# Substitutions in a minibinder against a DUF1697 domain-containing protein

The binder covered a mixed surface of helices, strands and loops on its target, a DUF1697 domain-containing protein from an unclassified Maritimibacter. Arginines lay there among small hydrophobic patches and neutral polar side chains.

Target sequence: MTVWVCLLRGINVGGTGKLAMDDLRGHLAALGAEAPETYIQSGNAVFAGDIDAAAFATDLTARIAAAQGHAPRVMVIPGDEVIAAYAAFPFADAFERPKFGNIWFCETAPVAPDLDTLKRLAKESERFALDGLFFHLDAPEGIGRSKLAERVERALGVATTARNLNTVAKLVEMVRARS

Starting binder sequence: SDEEALRELLEDFEDAEAMAEVFFENFQEALEEAEEGGEVNPEDLLEAREDYYEARERLERRQDRFDEELARQ

The two are predicted to dock like this:
Amino acid sequence: MTVWVCLLRGINVGGTGKLAMDDLRGHLAALGAEAPETYIQSGNAVFAGDIDAAAFATDLTARIAAAQGHAPRVMVIPGDEVIAAYAAFPFADAFERPKFGNIWFCETAPVAPDLDTLKRLAKESERFALDGLFFHLDAPEGIGRSKLAERVERALGVATTARNLNTVAKLVEMVRARS
Amino acid sequence: SDEEALRELLEDFEDAEAMAEVFFENFQEALEEAEEGGEVNPEDLLEAREDYYEARERLERRQDRFDEELARQ
Repeated sequence: MTVWVCLLRGINVGGTGKLAMDDLRGHLAALGAEAPETYIQSGNAVFAGDIDAAAFATDLTARIAAAQGHAPRVMVIPGDEVIAAYAAFPFADAFERPKFGNIWFCETAPVAPDLDTLKRLAKESERFALDGLFFHLDAPEGIGRSKLAERVERALGVATTARNLNTVAKLVEMVRARS
Repeated sequence: SDEEALRELLEDFEDAEAMAEVFFENFQEALEEAEEGGEVNPEDLLEAREDYYEARERLERRQDRFDEELARQ
């Protein structure tokens, strides 16, 4: 039985897209997720199941739309890919300040990413790397005033979901607990 | 053109929307650390909150710019 990570976009932000984590866990269970567990209010979940990831994501969005009235984008990723993305983060000193390290998980591989624009926008202190489906960013000054961070999704040209290294580390822990 | 102007404003709005989600995640994580006990670092929590609210303000301003341009056309 495969362990999966489920990442939602845009829920509970600014009082819109409301979704209680009890309700999210209920939707996951109804779609065949075994023992779903969530982390914080932004839509991070780990579960075991024999599922089709793309169909599960589509069905989850539809269930939330029917019950909560909004249709968040959903990404369902094999748990071992999240572990691999975390392990592949190439900037070792970012783990001393994990809130300032971030991973963008791409739905599909970028075809012609505009990396030149990202290099131009990067602060001297910022470093990034694109590795297949994972975009890694180390922003030691924080991403609050990072033009680079703001432009990542547009530059990659594919749908993404981003999490900082603290959240990804927690997801890795949750996946390993089920493996 | 009018279509190009709307497209660029929409992309700017979408960038701000994505960042508001990132900052919401960071703020929620900071709150979780504080609630789990241990020694609270109020500067980290305050910074996460400020980043999130600033991102929401940027998002609102870019929404307004898009809406104004759409109404003009």

The first helix of the 73-residue binder made most of the contacts, running from target R154 past I143 and the R9–G14 loop to Y39 and I40. All structures and binding effects described here were computed, not measured. Each variant was made from, and compared with, the best design so far, called the parent.

## 1. E21L and E32I

In the first helix, binder E21 formed a salt bridge with target R9 and a hydrogen bond to the G10 backbone, while E32 lay against target Y39 and I40. The changes seemed to hurt predicted binding badly, and neither was kept.

L21 touched target V13 and S42, and I32 only grazed its neighbors. Leaving R9 without an acidic partner was a plausible cost, although either substitution could have contributed.

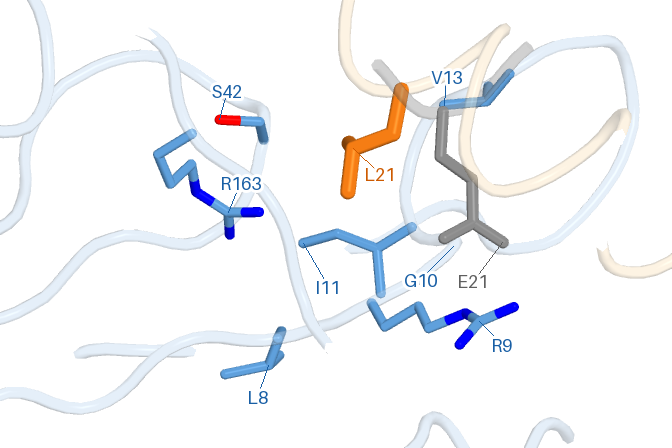
E21L near target R9, G10, V13 and S42, with the old side chain gray, the new one orange and target residues blue. Throughout, dashed lines are the polar contacts of just the one model drawn; the discussion ignores those that don't recur across predictions.

## 2. M19N and E33Y

Binder M19 rested on target A149 and E150, and E33, further along the first helix, paired with target K99. The binder with M19N and E33Y was predicted to be a far weaker hit than the parent, which stayed.

N19 scarcely reached target I143 and E150, and Y33 found no lasting partner. Lost methionine packing, the lost salt bridge, or both probably explained the drop.

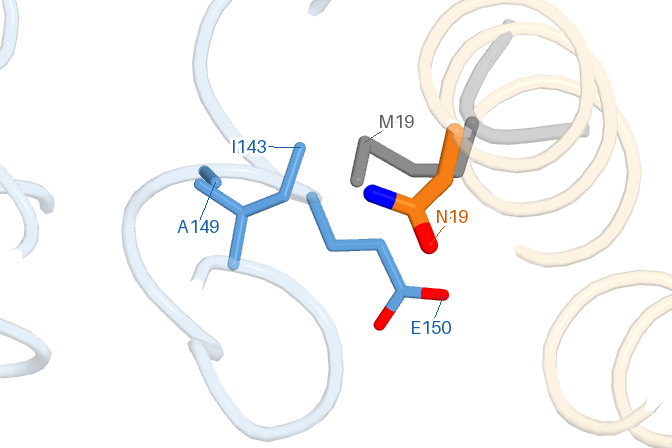
M19N beside target I143, A149 and E150.

## 3. E29N and R56Q

Binder E29 hydrogen-bonded to target N166, and R56, in the second helix, lay against target G14. Carrying E29N and R56Q, the modelled complex appeared more stable, and this variant became the parent.

N29 hydrogen-bonded to target Y39, N164 and T167, while Q56 only brushed G14. Binder E25 gave up target S42 and its R163 salt bridge but gained a bond to the N164 backbone. A short amide that both donates and accepts hydrogen bonds may have suited this polar site, though E29N was not tested alone.

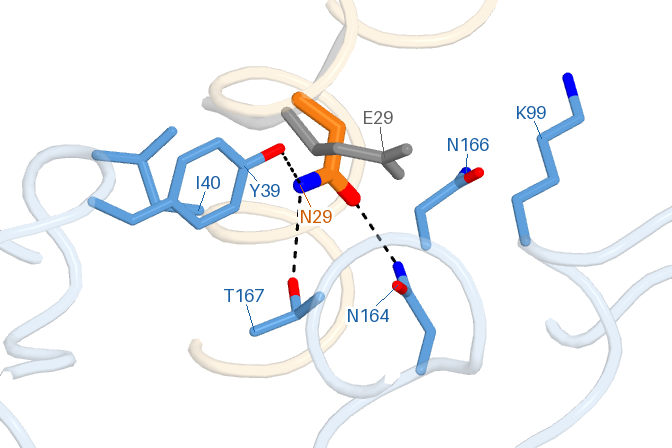
E29N among target Y39, N164, N166 and T167.

## 4. E21D and E25R

Binder E21 held target R9 and G10, while E25 lay against target R163 and hydrogen-bonded to N164 and T167. The computed binding call for the pair was greatly weakened relative to the parent, so both were dropped.

The shorter D21 kept the G10 bond but lost R9. R25 bonded to the target A162 backbone, placing its positive charge near R163. Repulsion there and insufficient reach at position 21 were both likely costs.

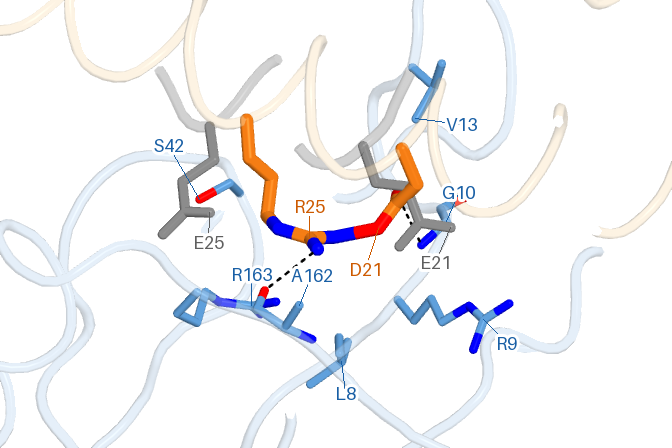
E25R and E21D with target R9, G10, A162 and R163.

## 5. Q28G and R58S

Binder Q28 covered target I40 and Q41 and hydrogen-bonded to the Q41 backbone; R58, in the second helix, had no persistent target contact. The predicted effect on binding was detrimental, and the parent was retained.

G28 made only glancing contact with I40, and S58 stayed out of the interface. Glycine removes side-chain packing and tends to destabilize helices, either of which may have mattered.

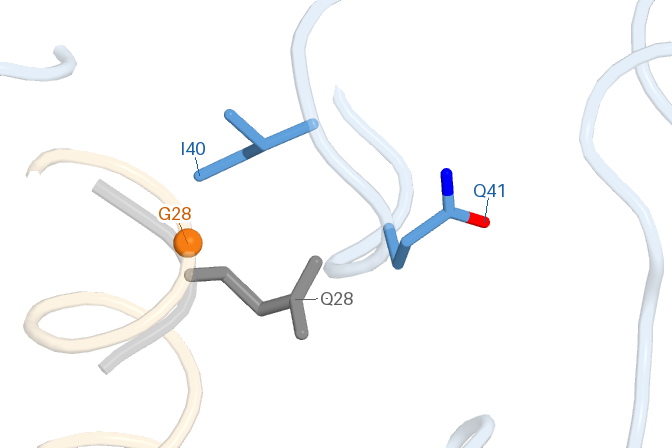
Q28G beside target I40 and Q41.

## 6. E11K and F24L

Binder E11 formed a salt bridge with target R154, and F24 sat against target loop residues N12, V13, Q41 and S42. Once E11K and F24L were introduced, the modelled interaction weakened; neither was carried forward.

K11 still touched R154 but could not pair with its charge, L24 lost Q41, and binder E21 lost its bridge to target R9. Poorer charge matching and a smaller side chain between the loops may both have contributed.

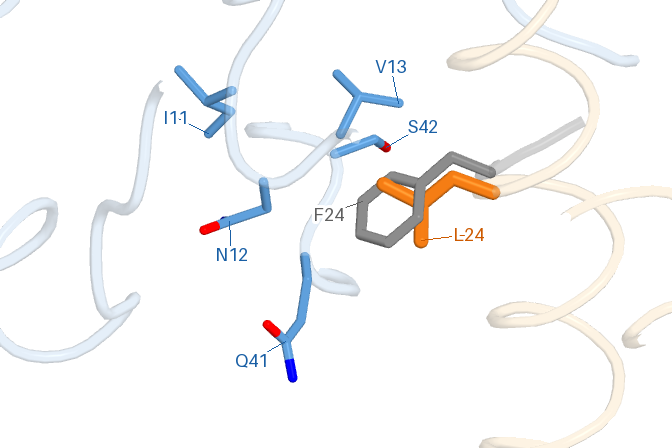
F24L among target N12, V13, Q41 and S42.

## 7. E21Q and R62K

Binder E21 paired with target R9, and R62 reached from the second helix to target E150. These substitutions seemed to hurt predicted binding, so the parent stayed.

Q21 kept the bond to target G10 and touched V13, but both salt bridges disappeared. Because glutamine is about the size of glutamate, the result hinted that charge mattered near R9, though R62K could have shared the blame.

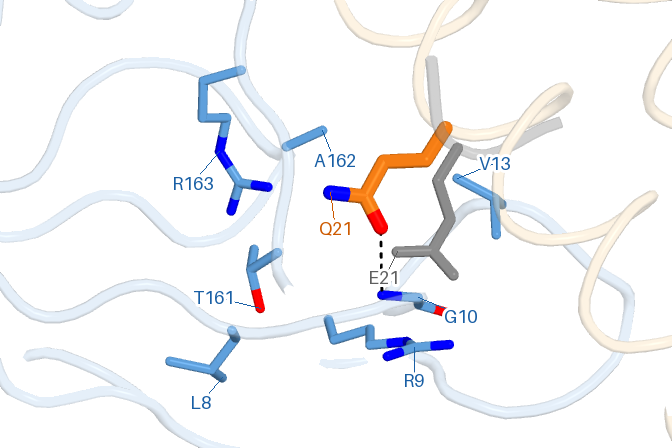
E21Q near target R9, G10 and V13.

## 8. A16K and Q56D

Binder A16 and Q56 only skimmed target E150 and G14, respectively. With A16K and Q56D, the binder was a comparable predicted hit to the parent and did not replace it.

K16 formed a salt bridge with E150, and D56 remained marginal. Bridges from binder D12, D15 and R62 to target R154, R151 and E150, respectively, were lost, perhaps cancelling the gain.

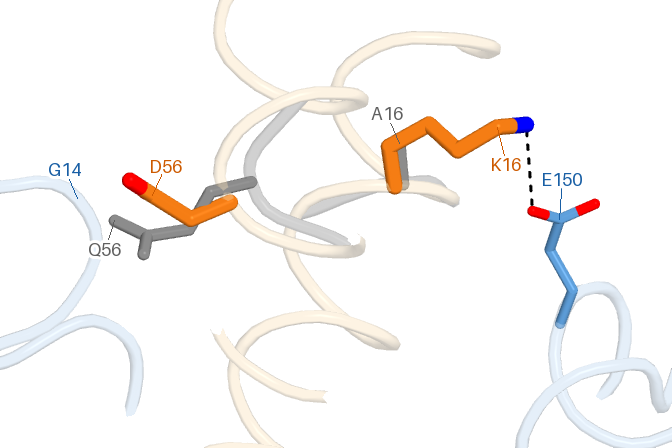
A16K and Q56D with target E150 and G14.

## 9. E14R and V22M

In the first helix, binder E14 had no regular target partner, and V22 touched target I143. Carrying E14R and V22M, the computed complex appeared more stable than the parent, and both substitutions were carried forward.

M22 kept I143 and extended to target strand residues N102 and W104. Its longer, flexible side chain probably filled space that valine could not reach. R14 made no steady contact, but a contribution from its charge could not be excluded.

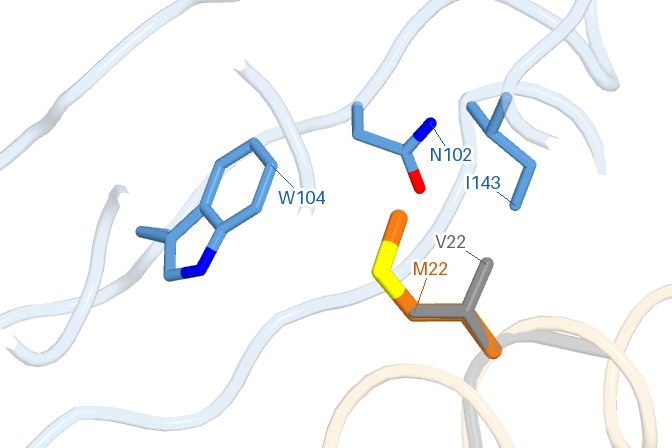
V22M with target N102, W104 and I143.

## 10. E11L and A18Q

Binder E11 paired with target R154, while A18 hardly reached target R9. The predicted binding call was essentially unchanged, and the parent stood.

L11 lay against R154 without a salt bridge. Q18 hydrogen-bonded to target W104 and the backbone of A149 and E150. Gain and loss may have balanced, or both may have been small.

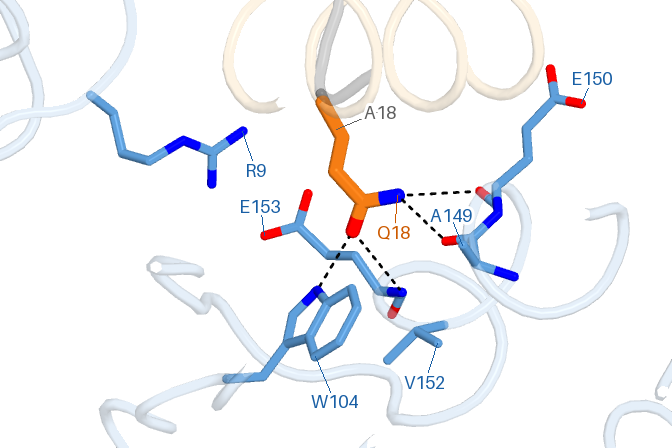
A18Q near target R9, W104, A149 and E150.

## 11. M22Y and Y52R

Binder M22 nestled against target N102, W104 and I143, and Y52, in the second helix, hydrogen-bonded to the target G14 backbone. The computed effect on binding was detrimental, and both substitutions were discarded.

Y22 kept I143 and bonded to the target K99 backbone but left N102 and W104. R52 lost the G14 bond. The rigid ring may have fitted less well than methionine, although its effect was not isolated.

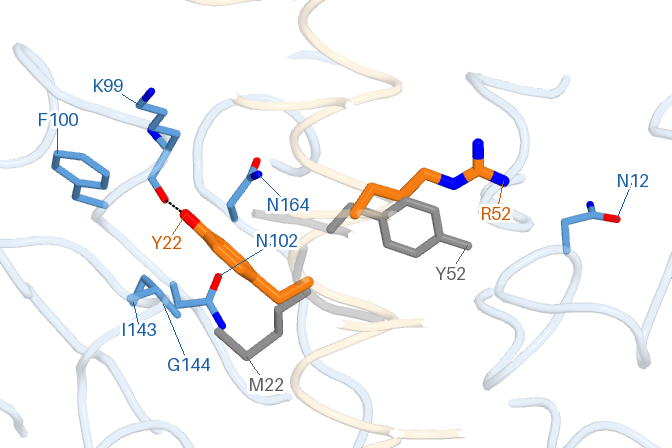
M22Y and Y52R with target N12, K99, N102 and I143.

## 12. A18Q and L59Y

Binder A18 grazed target R9, and L59, in the second helix, made no lasting target contact. Once A18Q and L59Y were introduced, the predicted interaction persisted at about the same strength, leaving the parent in place.

Q18 bonded to target W104 and the A149 backbone, and Y59 reached target V13, while binder E21 lost packing against target G10. The contacts did not clearly explain the absence of a gain.

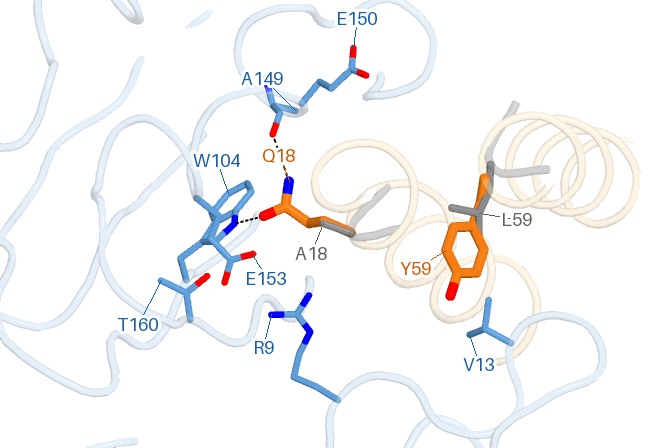
A18Q and L59Y with target R9, V13, W104 and A149.

## 13. A18Q and Y52F

Binder A18 sat at the edge of target R9, and Y52 bonded to the target G14 backbone. The changes seemed to do little to predicted binding and were not kept.

Q18 again bonded to target W104, A149 and E150. F52, lacking the hydroxyl, rested on target V13, whose backbone gained a bond from binder Q56. The G14 bond therefore looked replaceable.

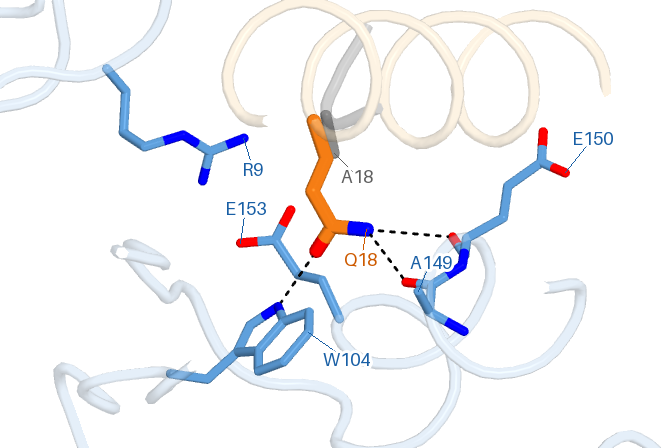
A18Q beside target W104, A149 and E150.

## 14. D15E and N26Q

Binder D15 bridged target R151 and R154, close to the like-charged E150, and N26 hydrogen-bonded to target N164. The binder with D15E and N26Q was predicted to be a comparable hit, so the parent remained.

E15 kept the same charge partners, and Q26 shifted to the target K99 backbone. Both substitutions added length without changing chemistry, which these sites apparently accommodated.

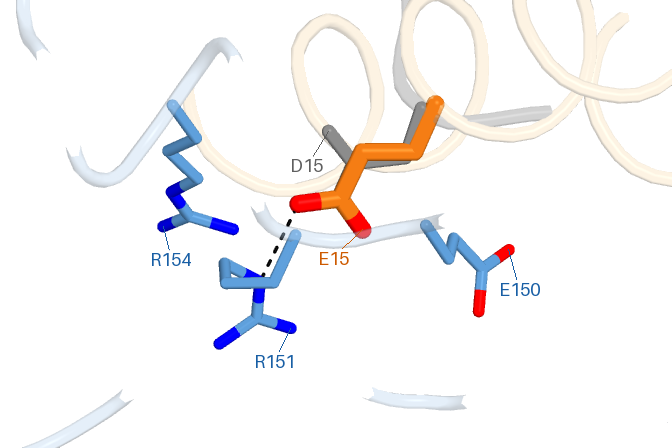
D15E with target E150, R151 and R154.

## 15. A18Q and E21S

Binder A18 barely met target R9, whereas E21 held both R9 and G10. Carrying A18Q and E21S, the modelled complex appeared about as stable as the parent, which was retained.

S21 made little contact, but Q18 moved against R9 and bonded to target T160 and A162. Binder E17 took over the R9 salt bridge, and the binder R14 backbone also bonded to R9. This rearrangement probably compensated for losing E21.

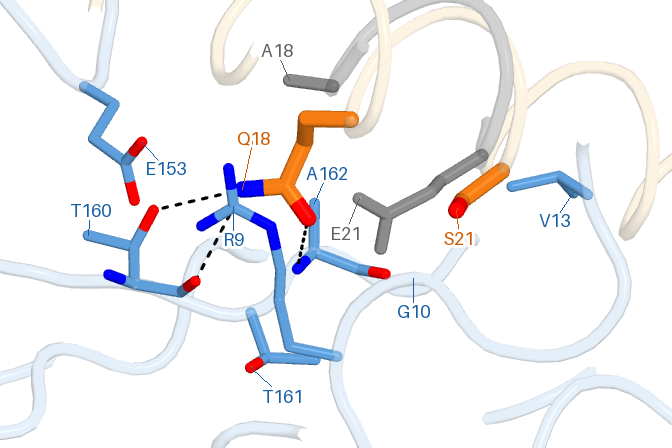
A18Q and E21S with target R9, G10, T160 and A162.

## The best design and what the target favors

Variant 9 was the best overall. It carried E14R, V22M, E29N and R56Q and was predicted to bind far better than the start.

Final binder sequence: SDEEALRELLEDFRDAEAMAEMFFENFQNALEEAEEGGEVNPEDLLEAREDYYEAQERLERRQDRFDEELARQ

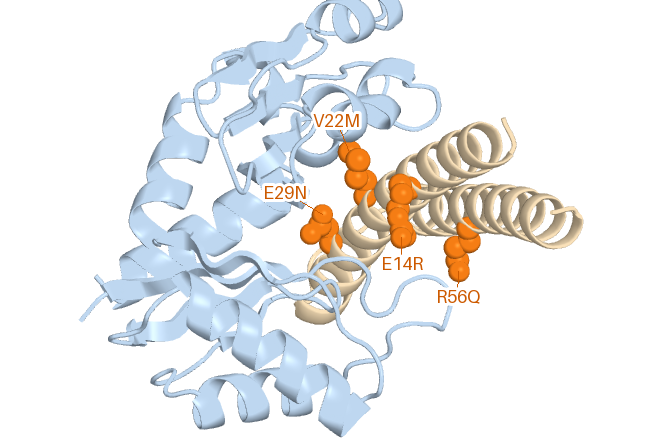
The final complex, with the target pale blue, the binder pale orange and side chains that differ from the start as orange spheres.

Because substitutions came in pairs, preferences at single positions remained inferences. The predictions favored a first helix with a flexible hydrophobic M22 against target N102, W104 and I143, and a short amide, N29, among target Y39, N164 and T167. They also favored keeping the packing of binder M19, aromatic F24, Q28 and E32, along with E25 beside target R163. Target R9 appeared to need an acidic partner, normally binder E21. Acids at binder positions 11, 12 and 15 complemented target R151 and R154, although individual bridges there seemed expendable.

The predictions disfavored variants that left target R9 unpaired, put positive charge beside target R163 or R154, shrank binder residues 19, 24 or 28, or placed tyrosine at binder position 22. Extra hydrogen bonds, such as those from binder Q18, did not ensure better predicted binding.